Student: Which target is this, with a leucine lying beneath both the binder's helix and its strand?

Tutor: A bacterial iron-only hydrogenase system regulator, possibly just one domain of it. Every structure and binding change here comes from computer prediction, not from the lab.

Student: The target sequence is MKHSTIMAILIDQRTDAAPEVQKVLTDNGCLISTRLGMHESSSCAEEGMIILDLVGSQAEVAELQEALTEIEGVKVKSMELDFE

The starting minibinder, our first baseline, is SIEDYVEKIAKPFGVDLSKTPSYELQTRLENVSFADVAKEVKKEAEKYKNLKISETENLVIIEGERDGKSIYIELLRKKDGSVLLTYIQVKIN

Computed backbone of the complex, before any changes:
């Protein structure tokens, strides 16, 4: 049974948050097994979304979430999923 | 399948992939053979239309079309022995 933390990152496109998010993800790249980016066709989209499948400890995941949440314009949610 | 995995991780956050047909997935595969992964992906791609495959020692690129979507798959052999898979799907209209 594989237990994974899945994290959704919502980025307000009206802010300069995207470069800061990218830096945090790069600095924590070892925790990230999968990155899913979803793109709207419209340039008027207000939020971007990134979904991550994470492989780190609960402590490492919590540190990542804290770092992302500190960025203005970023909202983070996470959940645990079991893969069989 | 890649699509089944994407749905499983995205749906709990309220994403409806039938209404968001374009996305990019990047995943790191550990403890796998690059040649074996490339063989499996090429076998699955046999059902694509307009299939194009480009191969080098460390890079496989597959392009094709399926179910009204443009598919791009990239396999990169990393120095540490892992394989980086990139899958891009874009709706054709």
């Amino acid at each position: 049974m594989k237990h994974s933390t899945i994290m959704a990152i919502l980025i307000d496109q009206r802010t300069d948050a995207a470069p800061e998010v990218q830096k945090v993800l790069t600095d924590n790249g070892c925790l990230i097994s999968t990155r899913l980016g979803m793109h709207e066709s419209s340039s008027c989209a207000e939020e971007g979304m990134i979904i991550l499948d994470l492989v780190g400890s609960q402590a490492e995941v919590a540190e990542l979430q804290e770092a992302l949440t500190e960025i203005e314009g970023v909202k983070v949610k996470s959940m645990e999923l079991d893969f069989e | 399948s890649i699509e089944d995995y994407v749905e499983k991780i995205a749906k709990p956050f309220g994403v409806d992939l039938s209404k968001t047909p374009s996305y990019e997935l990047q995943t790191r595969l550990e403890n796998v053979s690059f040649a074996d992964v490339a063989k499996e992906v090429k076998k699955e791609a046999e059902k694509y239309k307009n299939l194009k495959i480009s191969e080098t020692e460390n890079l496989v690129i597959i392009e094709g079309e399926r179910d009204g979507k443009s598919i791009y798959i990239e396999l990169l052999r990393k120095k540490d022995g892992s394989v980086l898979l990139t899958y891009i799907q874009v709706k054709i209209n």

How do they meet?

Tutor: That leucine is the target's Leu36. The binder's first strand pairs with the strand carrying it, while the binder's first helix and following loop cover the neighboring hydrophobic surface.

Student: Is the predicted effect of Tyr5 to His with Pro12 to Ser positive, negative or null?

Tutor: Negative. Tyr5, in the helix, hydrogen-bonds to the target's Thr34 and Asp53 and lies against Phe83, while Pro12, in the loop, touches the target's Met79. Neither smaller, polar replacement keeps a steady contact, and the binder shifts.

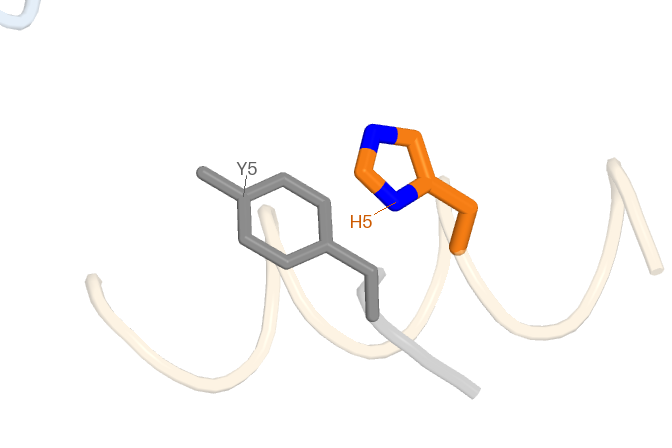
Tyr5 to His, with the old binder laid onto the new pose, the old side chain gray and the new orange; target residues, blue in close-ups, are too distant to draw. Throughout, dashed lines are the polar contacts of just the one model drawn; some don't hold up in repeat predictions, and the text doesn't count them.

Student: Would Tyr5 to Asn with Phe13 to Tyr bind more tightly or more loosely?

Tutor: Far more loosely, by prediction. Phe13, in the loop, rests among the target's Ile6, Ala8, Lys77 and Met79. The mutant has no reliable placement to inspect, though asparagine presumably lacks Tyr5's reach and ring surface.

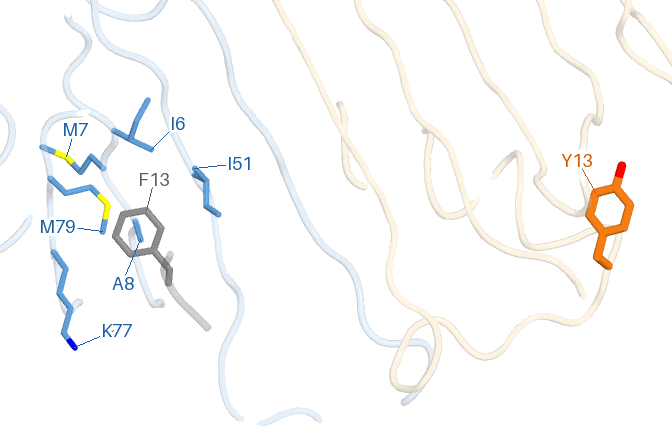
Phe13 to Tyr, laid onto the baseline pose, near the target's Ile6, Ala8 and Met79.

Student: If built, would Ile9 to Trp with Tyr23 to Ser beat the baseline?

Tutor: Probably not; it is predicted to fall far short. Helix residue Ile9 nestles against the target's Ile6, Leu36 and Ile51, and strand residue Tyr23 covers the target's Leu36 and Met38. No convincing complex emerges. Tryptophan may crowd one spot while serine leaves the other bare.

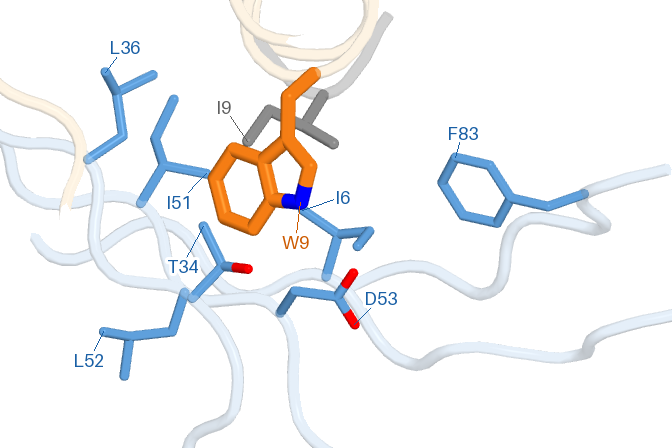
Ile9 to Trp, laid onto the baseline pose, near the target's Ile6, Leu36 and Ile51.

Student: What's the outcome of Tyr23 to Asp with Arg28 to Phe?

Tutor: A large predicted reduction, with the binder's placement uncertain. Aspartate would put a charge where Tyr23 meets hydrophobic side chains. Phenylalanine cannot supply the side-chain hydrogen bond that Arg28, further along the strand, makes to the backbone of the target's Ile32.

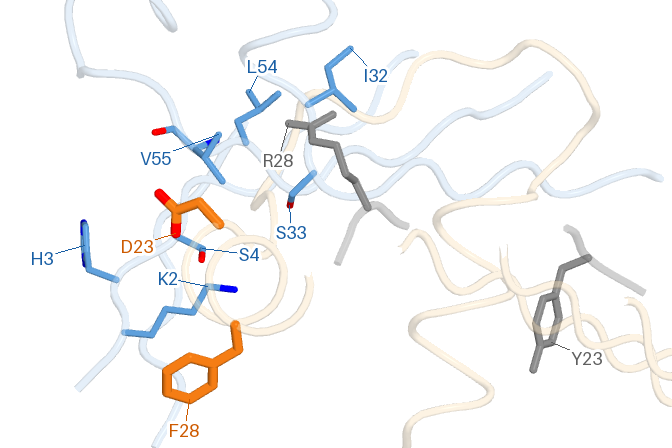
Arg28 to Phe and Tyr23 to Asp, laid onto the baseline pose, with the target's Ile32 and Ser33.

Student: Is binding impaired by Ile9 to Phe with Thr27 to Gly?

Tutor: Yes, severely in the model, which settles on no trustworthy arrangement. Thr27, in the strand, hydrogen-bonds to the target's Ser33 and Thr34. Glycine removes that hydroxyl and tends to loosen strands, and a rigid ring may fit poorly in Ile9's place.

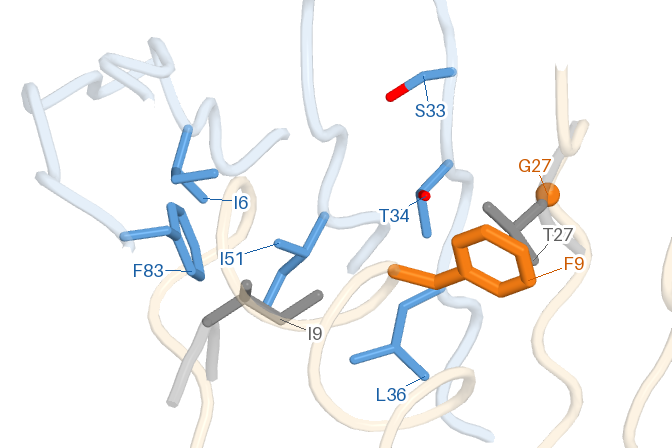
Ile9 to Phe and Thr27 to Gly, laid onto the baseline pose, near the target's Thr34, Leu36 and Ile51.

Student: How does Phe13 to Met with Glu24 to Phe change binding?

Tutor: It erodes predicted binding. Flexible Met13 reaches the target's Met7, Ile51 and Ser78 but leaves Lys77. In the strand, Phe24 keeps Glu24's backbone bond to the target's Gly37 and adds contact with Arg35. Tyr5 loses the target's Phe83, but the contacts don't clearly explain the decline.

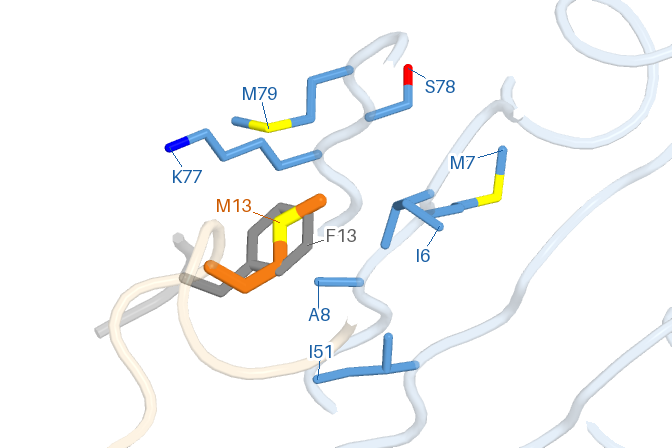
Phe13 to Met among the target's Ile6, Met7, Ala8, Ile51 and Met79.

Student: Is Ala10 to Trp with Glu24 to Arg positive, negative or null?

Tutor: Strongly negative in the prediction, with no dependable binding position. Ala10, in the helix, only grazes the target's Leu36 and Ile51, yet may lack room for tryptophan. Arg24 also reverses a charge near the target's Arg35, which could repel it.

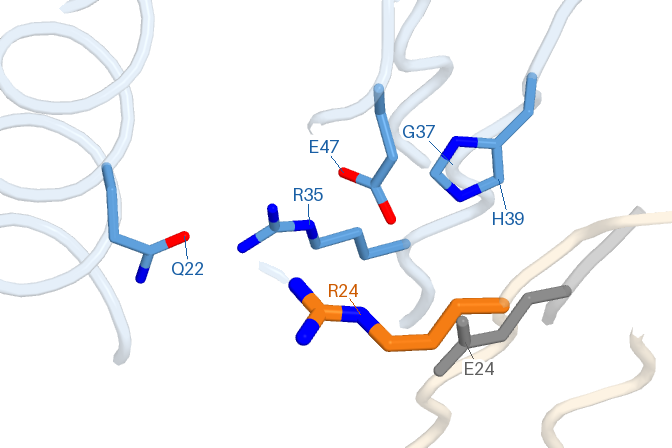
Glu24 to Arg with the target's Arg35, Gly37, His39 and Glu47.

Student: Is binding tighter or looser with Pro12 to Leu and Phe13 to Tyr?

Tutor: Looser, as modelled. The binder shifts, and Leu12 lacks proline's contact with the target's Met79. Tyr13 now hydrogen-bonds to the target's Asp53, while Tyr5 loses its bonds there and to Thr34. Both mutants lacking Pro12 shift, so its rigid ring may help set the loop.

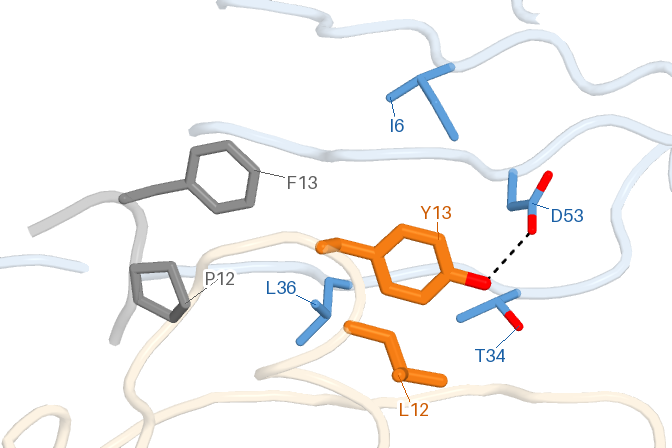
Phe13 to Tyr and Pro12 to Leu, with the old binder laid onto the new pose, near the target's Ile6, Thr34 and Asp53.

Student: Would Ile9 to Lys with Leu17 to Arg beat the baseline?

Tutor: Probably not; predicted binding is far weaker, and no clear pose forms. Lys9 would bring a charge into Ile9's hydrophobic niche, which is usually costly. Loop residue Leu17 only brushes the target's Met38, though it could matter to the binder's own fold.

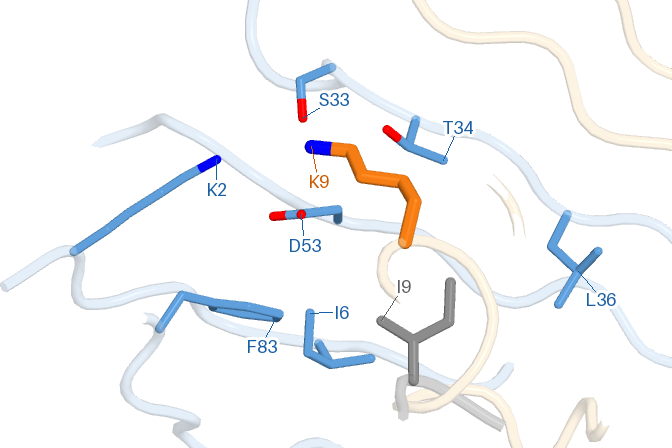
Ile9 to Lys, laid onto the baseline pose, near the target's Ile6, Leu36 and Asp53.

Student: What comes of Ala10 to Val with Arg28 to Glu?

Tutor: A computed reduction. Val10 gains contact with the target's Met38 and Ile51, but Ile9 loses the target's Ile6 and Ile51, suggesting that extra bulk displaces it. Glu28 keeps the backbone pairing with the target's Ser33 but lacks arginine's bond to Ile32.

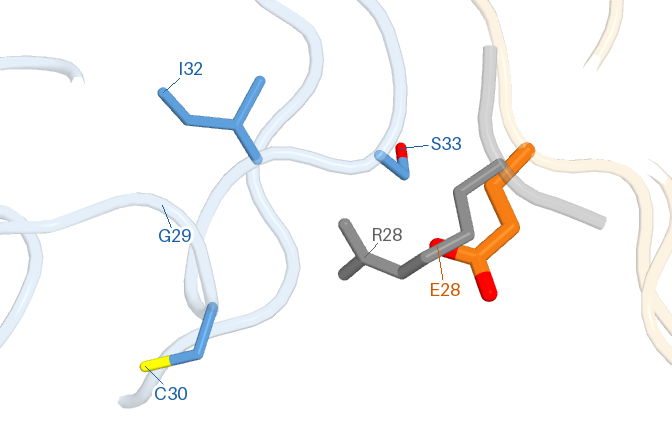
Arg28 to Glu beside the target's Cys30, Ile32 and Ser33.

Student: Is binding impaired by Pro21 to Gln with Gln26 to His?

Tutor: Not at all; it is predicted to improve. Pro21, at the strand's start, has no steady contact, whereas Gln21 pairs backbones with the target's His39 and touches Glu40 and Ser41. Proline lacks a backbone NH, so replacing it plausibly extends the pairing. His26 retains Gln26's backbone bond to the target's Arg35. Neither replacement is tested alone, and both enter the baseline.

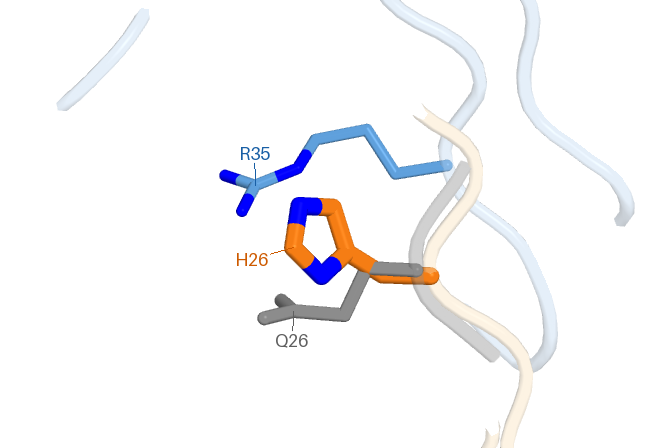
Gln26 to His beside the target's Arg35.

Student: What does Tyr5 to Phe with Ser22 to Asn do?

Tutor: It weakens modelled binding. Phe5 still touches the target's Thr34 but loses Phe83 and, lacking a hydroxyl, the bonds to Thr34 and Asp53. Strand residue Asn22 keeps serine's backbone bond to the target's His39, so I suspect the missing hydroxyl.

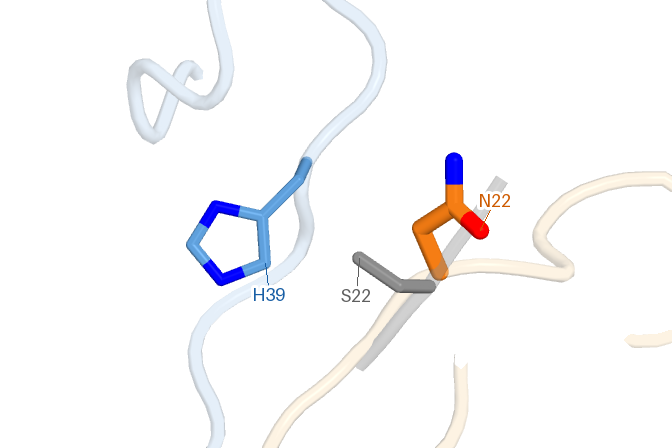
Ser22 to Asn beside the target's His39.

Student: Is the effect of Ser22 to Asn with Glu24 to Leu positive, negative or null?

Tutor: Negative, by prediction. Leu24 keeps the backbone bond to the target's Gly37, but binder positions 21 and 22 both lose theirs to His39. The strand's end seems to fray. Asn22 holds its bond in the previous mutant, so asparagine alone may not explain this.

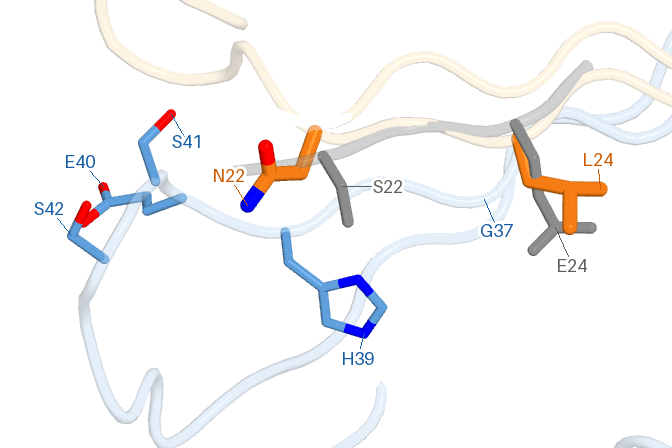
Ser22 to Asn and Glu24 to Leu along the target's Gly37, His39 and Ser41.

Student: Does Glu24 to Gln with Leu25 to Tyr tighten or loosen binding?

Tutor: It is expected to loosen it greatly. Gln24 stays paired with the target's Gly37. Leu25, in the strand, touches the target's Thr34 and Leu36, but Tyr25 keeps only Thr34. The larger ring may also disturb the helix, where Lys8 loses the target's Asp82 and Phe83.

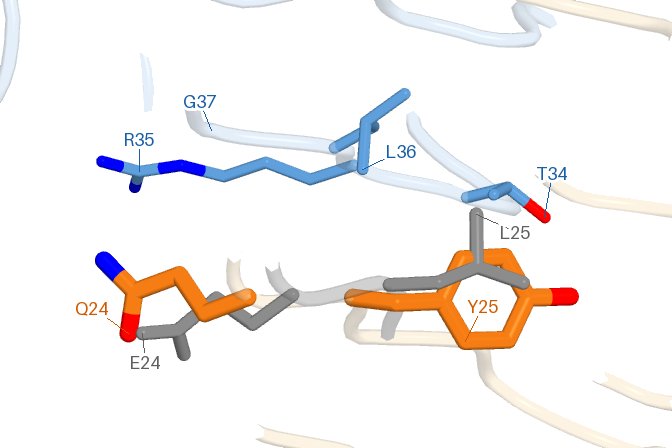
Glu24 to Gln and Leu25 to Tyr along the target's Thr34, Arg35, Leu36 and Gly37.

Student: Would Phe13 to Tyr with His26 to Phe beat the baseline?

Tutor: Probably not; they are predicted to be about even, so the baseline stands. Tyr13 keeps much of phenylalanine's packing and hydrogen-bonds to the backbone of the target's Ile6 and Met79. Phe26 stays paired with the target's Arg35 and leans against it. Tyr13 therefore seems tolerable, and the earlier losses may reflect the replacements accompanying it.

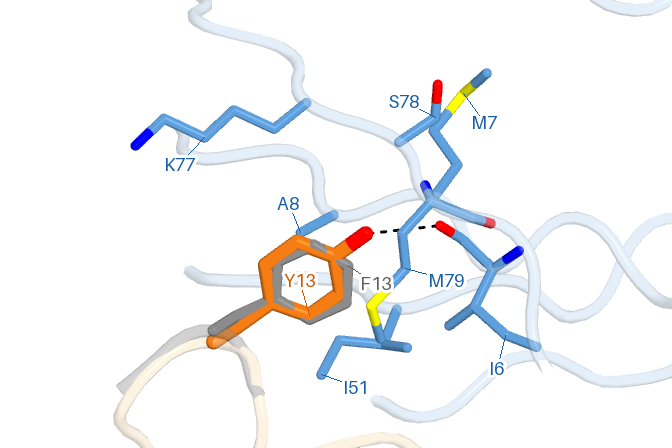
Phe13 to Tyr among the target's Ile6, Ala8, Lys77 and Met79.

Student: What's the outcome of Glu24 to His with Arg28 to Thr?

Tutor: A large drop in predicted binding. Both keep their backbone bonds, to the target's Gly37 and Ser33 respectively. Thr28 lacks arginine's bond to the target's Ile32, and Lys8 loses the target's Asp82 and Phe83. These contacts don't fully account for so large a fall.

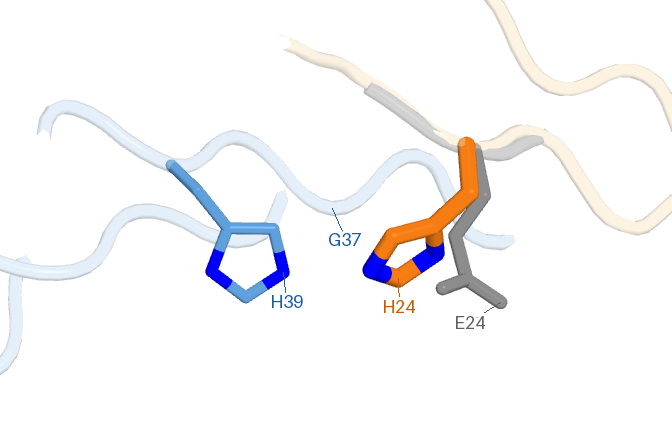
Glu24 to His beside the target's Gly37 and His39.

Student: Is binding impaired by Ala10 to Leu with Leu25 to Val?

Tutor: Yes, in the model. Leu10 reaches the target's Leu36, Met38 and Ile51, but the shorter Val25 hardly meets Thr34 and Leu36. Tyr5 and Lys8 also lose bonds, to the target's Thr34 and Asp82. Added bulk at position 10 apparently cannot make up for these losses, and may contribute to them.

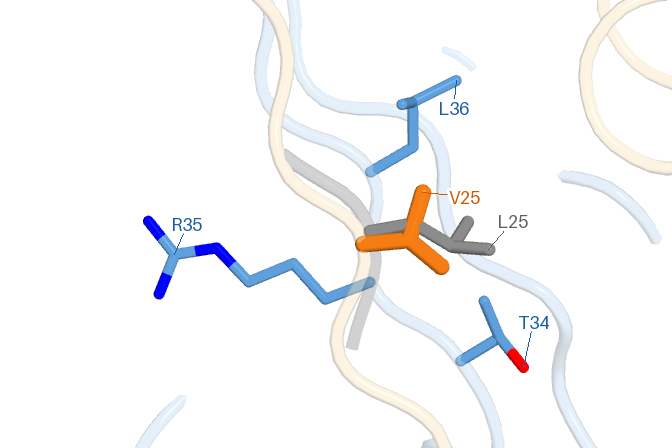
Leu25 to Val beside the target's Thr34, Arg35 and Leu36.

Student: How does Lys8 to Glu with Tyr23 to Phe change binding?

Tutor: It lowers predicted binding. Phe23 covers the target's Leu36 and Met38 as tyrosine does. In the helix, Glu8 cannot donate lysine's hydrogen bond to the backbone of the target's Asp82, and it, Tyr5 and Ile9 all slip from Phe83. The charge reversal seems the likelier cause.

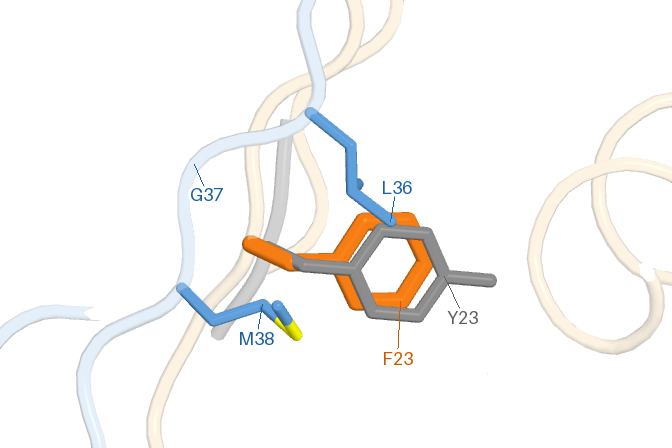
Tyr23 to Phe beside the target's Leu36, Gly37 and Met38.

Student: Is Thr20 to Ile with Thr27 to Ser positive, negative or null?

Tutor: Positive, as computed. In the baseline, loop residue Thr20 only skims the target's His39, whereas Ile20 settles against Met38 and Glu40, plausibly extending the hydrophobic cover. Ser27 retains threonine's hydroxyl and its bond to the target's Thr34. Arg28 gains a bond to the backbone of the target's Cys30, though Tyr5 loses its bond to Thr34. Both replacements are kept, and their contributions cannot be separated.

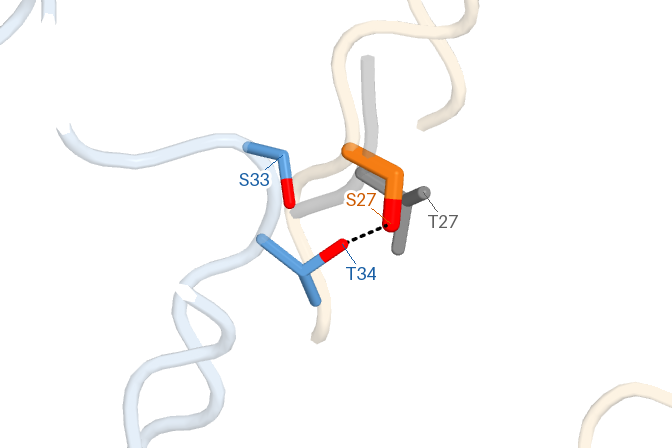
Thr27 to Ser beside the target's Ser33 and Thr34.

Student: Which design is best overall?

Tutor: That one, combining Pro21 to Gln, Gln26 to His, Thr20 to Ile and Thr27 to Ser. It is predicted to bind far better than the start, with a confidently modelled interface.

Its sequence is SIEDYVEKIAKPFGVDLSKIQSYELHSRLENVSFADVAKEVKKEAEKYKNLKISETENLVIIEGERDGKSIYIELLRKKDGSVLLTYIQVKIN

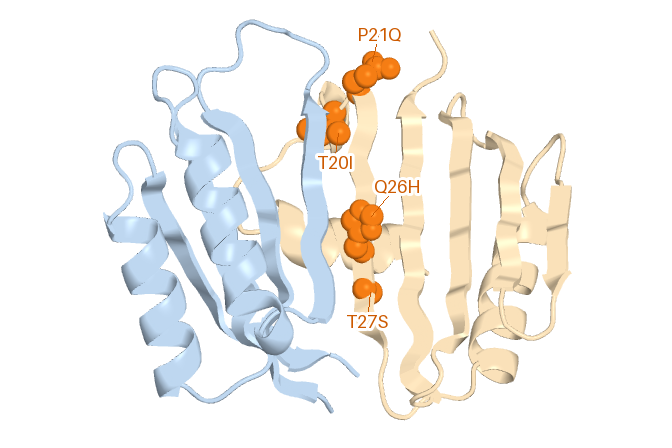
The final complex, with the target pale blue, the binder pale orange and side chains differing from the start as orange spheres.

Student: What does this target want from a binder?

Tutor: The predictions favor a strand paired along the target's Ser33 to Ser41, with hydrophobic side chains covering its Ile6, Leu36, Met38, Ile51 and Met79. On the binder, that means isoleucine at 9 and 20, leucine at 25, aromatic rings at 13 and 23, proline at 12 and a small residue at 10.

They also favor polar anchors: Tyr5 for the target's Asp53, Lys8 for its Asp82 backbone, a small hydroxyl at 27 for its Thr34, and Arg28 for its Cys30 and Ile32 backbone. Glu24 seems worth keeping, since every mutant replacing it fares worse, though the reason is unclear.

Because replacements come in pairs, each preference is an inference. On that footing, avoid proline at binder position 21, charge at 9 or 23, and extra bulk at 9, 10 or 25.